Target, a FadR family transcriptional regulator from Marinilactibacillus psychrotolerans (possibly a single domain of it): MENKTLVEITTQKILSYIQEHKLQIGDRLPNEFTLAEQLKVSRNTIREATKMLKSRNIIEVKQGSRIFINAKKD

Starting nanobody: QVQLVESGGGLVQAGGSLRLSCTASGRTYDIVKMAWFRQAPGKERDRVSAIILIGGSTWYHDSVKGRFTISRDNAKNTVYLQMNSLKPEDTAVYYCAASEDLSARRPEEYDYWGQGTQVTVSS

Co-folded model of the target and the binder:
Amino acid sequence: MENKTLVEITTQKILSYIQEHKLQIGDRLPNEFTLAEQLKVSRNTIREATKMLKSRNIIEVKQGSRIFINAKKD
Amino acid sequence: QVQLVESGGGLVQAGGSLRLSCTASGRTYDIVKMAWFRQAPGKERDRVSAIILIGGSTWYHDSVKGRFTISRDNAKNTVYLQMNSLKPEDTAVYYCAASEDLSARRPEEYDYWGQGTQVTVSS
């Protein structure tokens, strides 16, 4: 049985959100407060999940806590 | 764990076509990028094409642009490489690779690899 951390589960929920809403590279995600509310997790958990997504180069965080799907081309 | 299985390699005459397939199984929803690499004897493993699974954006090495097409079938967890107008210099072992990191470019930045499939293009 595979046991996932809450942060790992939350990261996967954010990726599923992107697919469900058909977001593209360069599109904006909801901020951390909105994500926490929509995904029913704590703000700390969202913050850790966004850090993981940033370290994986999937998102960028710009001034004003604006979260974007990374648009960097190959 | 993710497993990648390639198929579709073979021997073909110059000017011919082949279609490679790569089917992913296991924890596939963490994968955000897939790529085809190739390696000829005595050479480094080079990236041929890539596809970003968010939105479907693609990349091609200049040596294959216009001849090769990468595509994805989400329903089958399968990525394809359609190779047209094949040349002897396309002869190599072709590898499917996948990454959880959207910026992956070099081979060491890909987390999962298939076993490889031989493509041989004769004169």

The site combined a helical face of the target around Gln12, Leu15 and Ile18, the Arg56–Asn57–Ile58 segment, and the chain end from Lys72 to Asp74. Initially, the nanobody's CDR1 reached the helical face and Ile58, CDR3 ran along Arg56 and Asn57, and residues from all three CDRs and the framework surrounded Asp74. Both chains are numbered sequentially, with no antibody numbering scheme.

All structures, and all verdicts on whether binding rose, fell or held, were computed rather than measured. Each substitution was made in the nanobody and compared with the parent sequence, the best design up to that point.

## Trial 1: L102R

L102R in CDR3 was predicted to weaken binding greatly. Leu102 had rested against the target's Asn57 and Ile58, with a main-chain hydrogen bond to Arg56. The variant could not be placed reliably on the target, and a long, charged side chain probably suited this hydrophobic contact poorly. Leucine stayed.

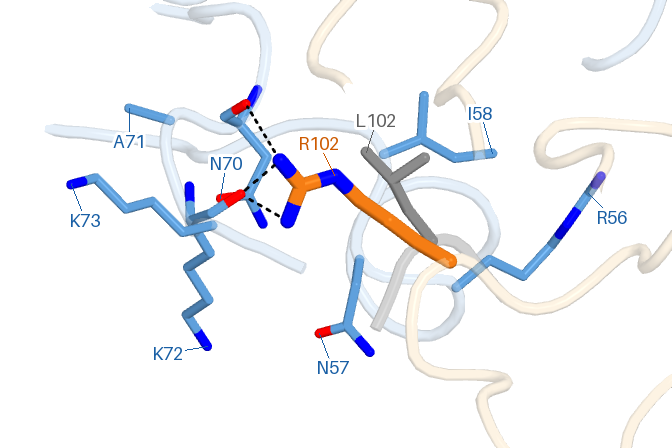
L102R beside the target's Arg56, Asn57 and Ile58, with the old side chain in gray, the new one in orange and target residues in blue. Dashes in these pictures mark polar contacts in a single prediction; the text goes by what most predictions agree on, which may be fewer bonds.

## Trial 2: E100K

With E100K in CDR3, predicted affinity increased. Both glutamate and lysine hydrogen-bonded to the target's Arg56 through their backbone. Elsewhere, the nanobody's Ile54 gained packing against Gln24, while its Ile52 drew away from Ile25. These shifts offered no clear reason why the charge reversal helped. Lys100 entered the parent sequence.

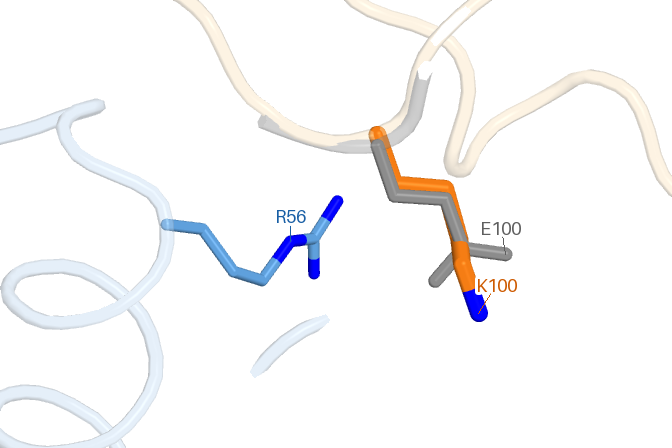
E100K next to the target's Arg56.

## Trial 3: V32L

The modelled interface deteriorated sharply with V32L in CDR1. Val32 had packed against the target's Ile58, whereas the leucine variant yielded no dependable binding geometry. Since both side chains are hydrophobic, leucine's extra length or different branching was the likely problem. Valine was kept.

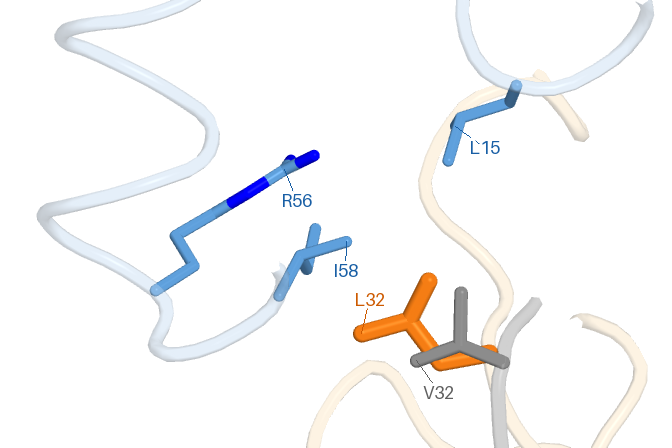
V32L among the target's Leu15, Arg56 and Ile58.

## Trial 4: I52Y

I52Y in CDR2 was predicted to strengthen binding. Ile52 had only grazed the target's Ile25. Tyrosine packed against Ile25 and Asp74 and hydrogen-bonded to the backbone of Lys72 and Asp74, as well as to the Asp74 side chain. The larger residue apparently spanned a gap that isoleucine had left open.

Elsewhere, the nanobody's Arg27 gained a salt bridge to Glu8 and its Asp101 packed against Asn57, although its Ile54 lost the Gln24 contact. Tyr52 was carried forward.

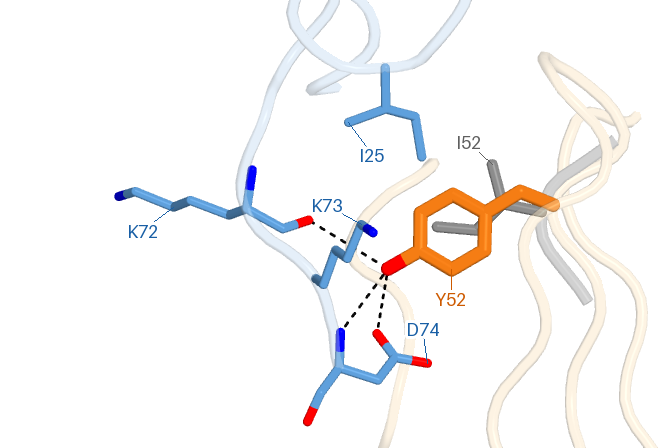
I52Y with the target's Ile25, Lys72, Lys73 and Asp74.

## Trial 5: D101N

D101N in CDR3 left predicted affinity essentially unchanged. Asparagine preserved aspartate's hydrogen bond to the target's Asn57 but lost the packing against it. In CDR1, Arg27 picked up contact with the target's Glu2, and Tyr29 a hydrogen bond to Lys4. A neutral amide can accept a hydrogen bond too, so the negative charge seemed dispensable. The parent sequence retained Asp101.

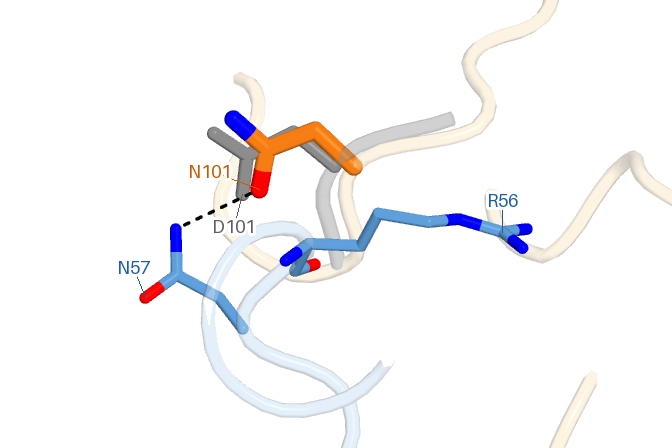
D101N alongside the target's Arg56 and Asn57.

## Trial 6: A50S

A50S in CDR2 was expected to hurt binding. Ala50 had scarcely reached the target's Asp74, and serine formed a hydrogen bond to it. The nanobody's Ser103 and Arg105 also gained hydrogen bonds, to Asn57 and the Asp74 backbone respectively.

However, Tyr52 lost its bond to the Asp74 side chain, framework Arg47 stopped packing there, and Arg27 lost its salt bridge to the target's Glu8. The added hydroxyl may have competed with existing partners of an already well-attended aspartate. Alanine remained.

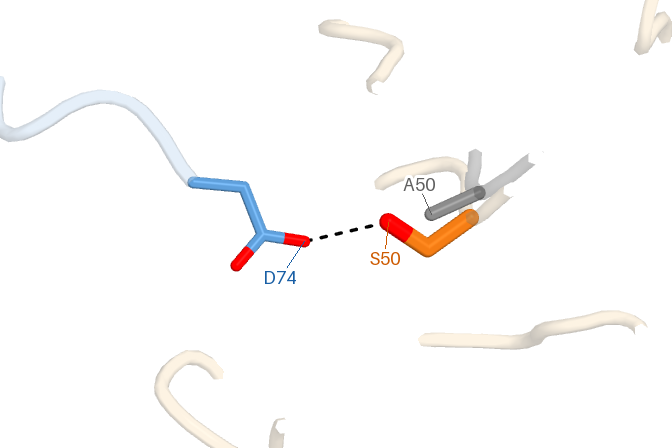
A50S near the target's Asp74.

## Trial 7: K33P

Predicted affinity decreased steeply with K33P in CDR1. Lys33 had formed a salt bridge with the target's Asp74, and the proline variant had no credible modelled complex. Proline removes the charge, restricts the backbone and lacks an amide hydrogen, so either lost pairing or a distorted fold could have been responsible. The substitution was dropped.

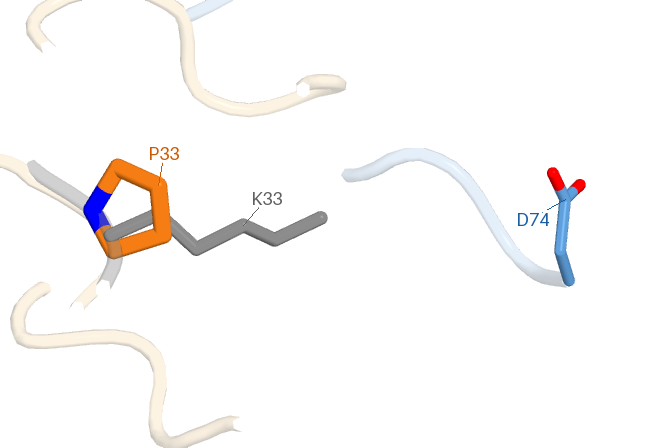
K33P facing the target's Asp74.

## Trial 8: Y29I

The modelled interface improved with Y29I in CDR1. Tyrosine had lain against the target's Lys4 and Gln12, while isoleucine packed against Gln12 and Leu15. Trading a flexible lysine for a leucine as partner plausibly gave a better hydrophobic fit on the helix. The nanobody's Ile54 also gained packing against Ile18, while its Arg47 lost packing against Asp74. Ile29 joined the parent sequence.

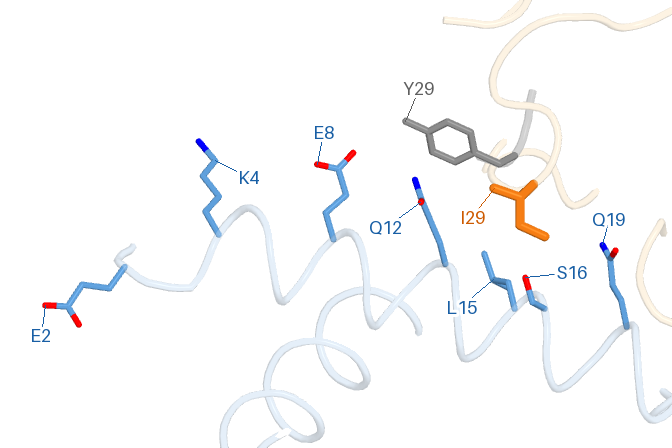
Y29I with target residues including Lys4, Gln12 and Leu15.

## Trial 9: V32F

V32F was predicted to weaken binding severely. In place of valine's contact with the target's Ile58, no trustworthy arrangement of the two proteins emerged. Together with the leucine result, this suggested that the space had little room for anything larger than valine, which was again retained.

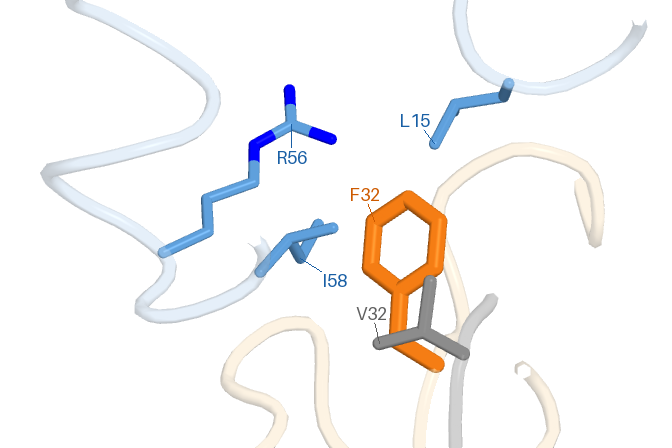
V32F among the target's Leu15, Arg56 and Ile58.

## Trial 10: Y52W

Y52W increased predicted affinity. Tyrosine had packed against the target's Ile25 and Asp74 and hydrogen-bonded to Asp74. Tryptophan gave up those bonds and the Ile25 contact, lying instead against Lys73 and Asp74. The progression from isoleucine through tyrosine to tryptophan suggested that a broad aromatic surface against the target's chain end mattered more than the hydroxyl. Trp52 was adopted.

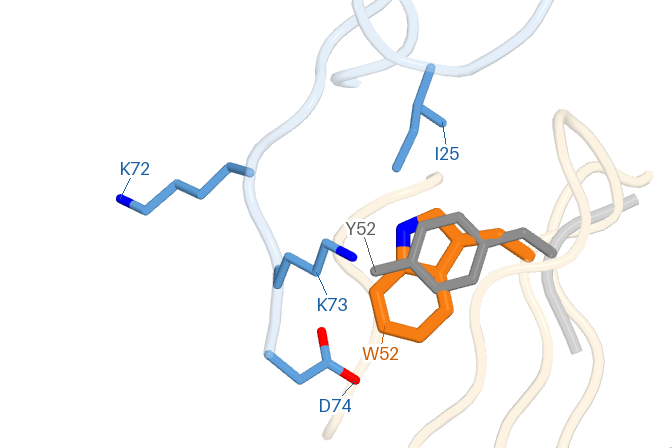
Y52W with the target's Ile25, Lys72, Lys73 and Asp74.

## Trial 11: R105H

With R105H in CDR3, the modelled interface deteriorated. Arg105 had packed against the target's Asp74, which histidine hardly reached. Histidine is shorter and mostly neutral, so it probably offered less contact and less attraction to the acidic residue. Arginine stayed.

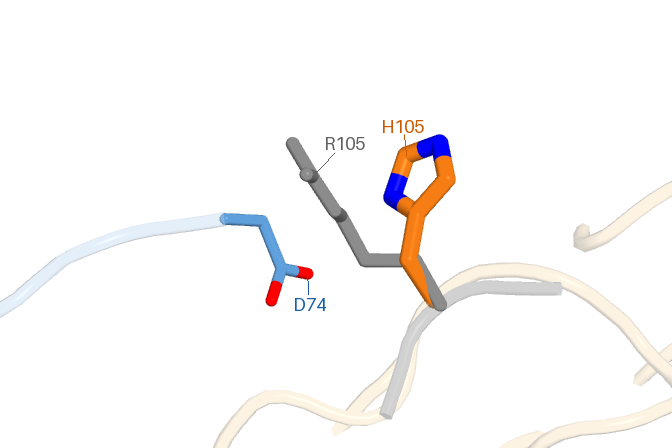
R105H near the target's Asp74.

## Trial 12: K100I

K100I was expected neither to help nor to hurt appreciably. Isoleucine kept the backbone hydrogen bond to the target's Arg56 and added packing against it, while the nanobody's Asp30 gained a salt bridge to the same arginine. Despite these additions, the tie suggested mainly that position 100 did not need a positive charge. The parent sequence kept Lys100.

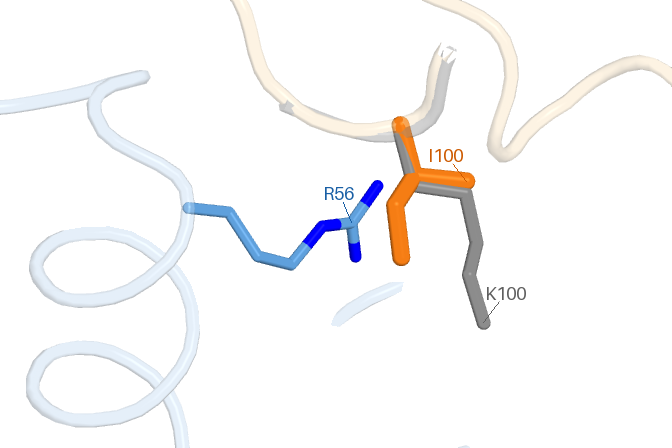
K100I next to the target's Arg56.

## Trial 13: L102N

L102N caused a large decrease in predicted affinity. Asparagine maintained leucine's main-chain bond to the target's Arg56 and its contact with Ile58, and also packed against Asn57. The contacts alone therefore did not explain the loss. Burying a polar amide against Ile58 probably cost hydration without recovering leucine's hydrophobic benefit. The variant was set aside.

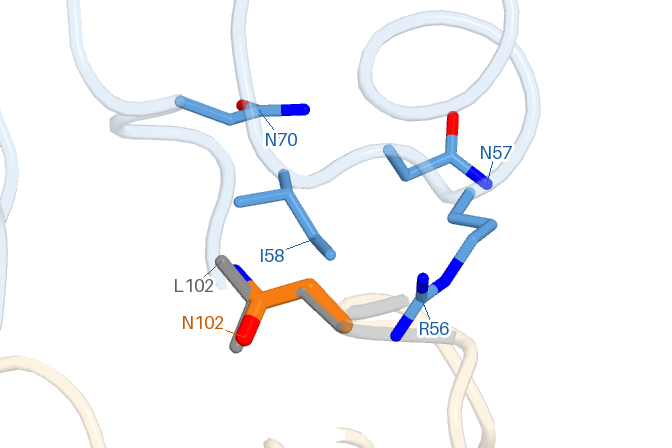
L102N beside the target's Arg56, Asn57 and Ile58.

## Trial 14: L102E

L102E was expected to hurt binding badly. Leucine had linked to the target's Arg56 backbone and packed on Ile58, but the glutamate variant had no convincing bound position. Positive, neutral polar and negative replacements had now all fared poorly, pointing to a need for hydrophobicity. Leu102 remained.

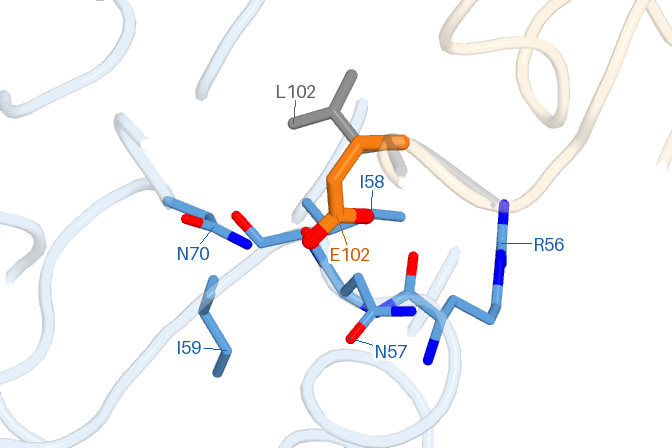
L102E laid onto the earlier design's pose, near the target's Arg56, Asn57 and Ile58.

## Trial 15: D30N

The modelled interface held steady with D30N in CDR1. Aspartate had hydrogen-bonded to the target's Gln12 and, through its backbone, to Arg56. Asparagine kept the backbone bond and exchanged the Gln12 bond for one to Arg56, apparently an even trade. Asp30 was retained.

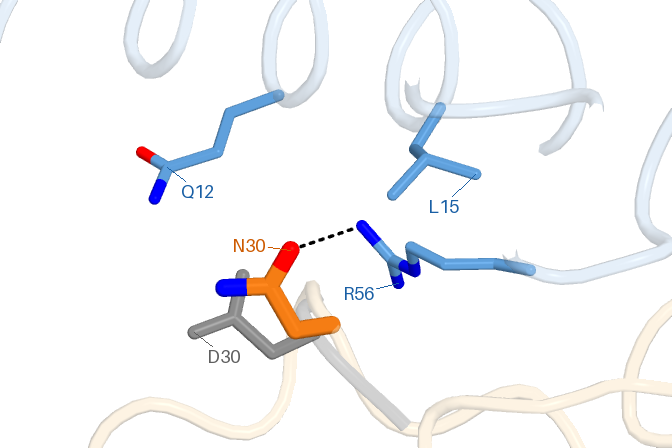
D30N with the target's Gln12, Leu15 and Arg56.

## Trial 16: K100E

K100E, which restored the starting residue, was predicted to weaken binding. The backbone hydrogen bond to the target's Arg56 persisted, and the nanobody's Asp30 gained a salt bridge to Arg56, so the contacts did not account for the decline. Since lysine and isoleucine performed alike, glutamate itself seemed unfavorable, perhaps because the nanobody already carried acidic groups such as the adjacent Asp101. Lys100 stayed.

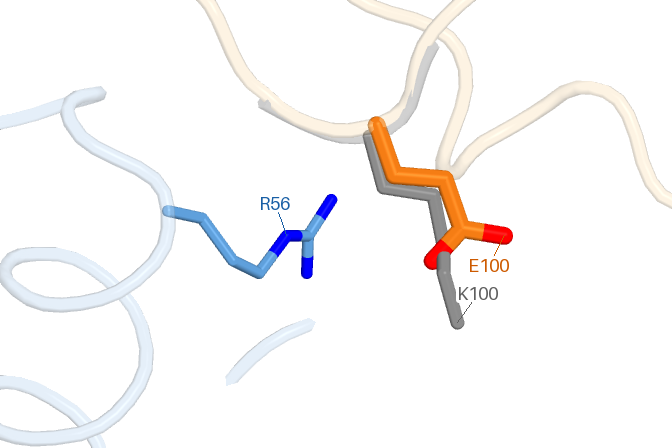
K100E next to the target's Arg56.

## The final design

The best design carried Y29I/I52W/E100K. Its modelled interface was confidently placed, and its predicted binding was far stronger than that of the starting nanobody.

Final sequence: QVQLVESGGGLVQAGGSLRLSCTASGRTIDIVKMAWFRQAPGKERDRVSAIWLIGGSTWYHDSVKGRFTISRDNAKNTVYLQMNSLKPEDTAVYYCAASKDLSARRPEEYDYWGQGTQVTVSS

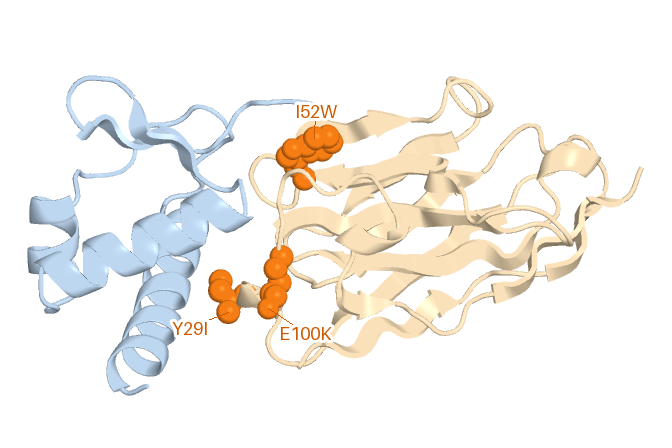
The final complex, with the target in pale blue, the nanobody in pale orange and the side chains that differ from the start as orange spheres.

## What the target wants

The predictions favored closely fitted hydrophobic side chains: Leu102 and the small Val32 against the target's Ile58, and Ile29 against its Gln12 and Leu15. Ile54, never varied, covered the target's Ile18, Gln24 and Ile69.

At the target's chain end, they favored a large aromatic residue at nanobody position 52, preferably tryptophan, and keeping Lys33 and Arg105 near Asp74, where the untested Arg47 and Trp59 also sat. Along the target's Arg56 and Asn57, nanobody positions 30 and 101 accepted aspartate or asparagine, and position 100 accepted lysine or isoleucine.

The changes to avoid, by these predictions, were polar or charged residues at 102, larger ones at 32, proline at 33, serine at 50, histidine at 105 and glutamate at 100. An added hydrogen bond or salt bridge did not by itself mean better predicted binding.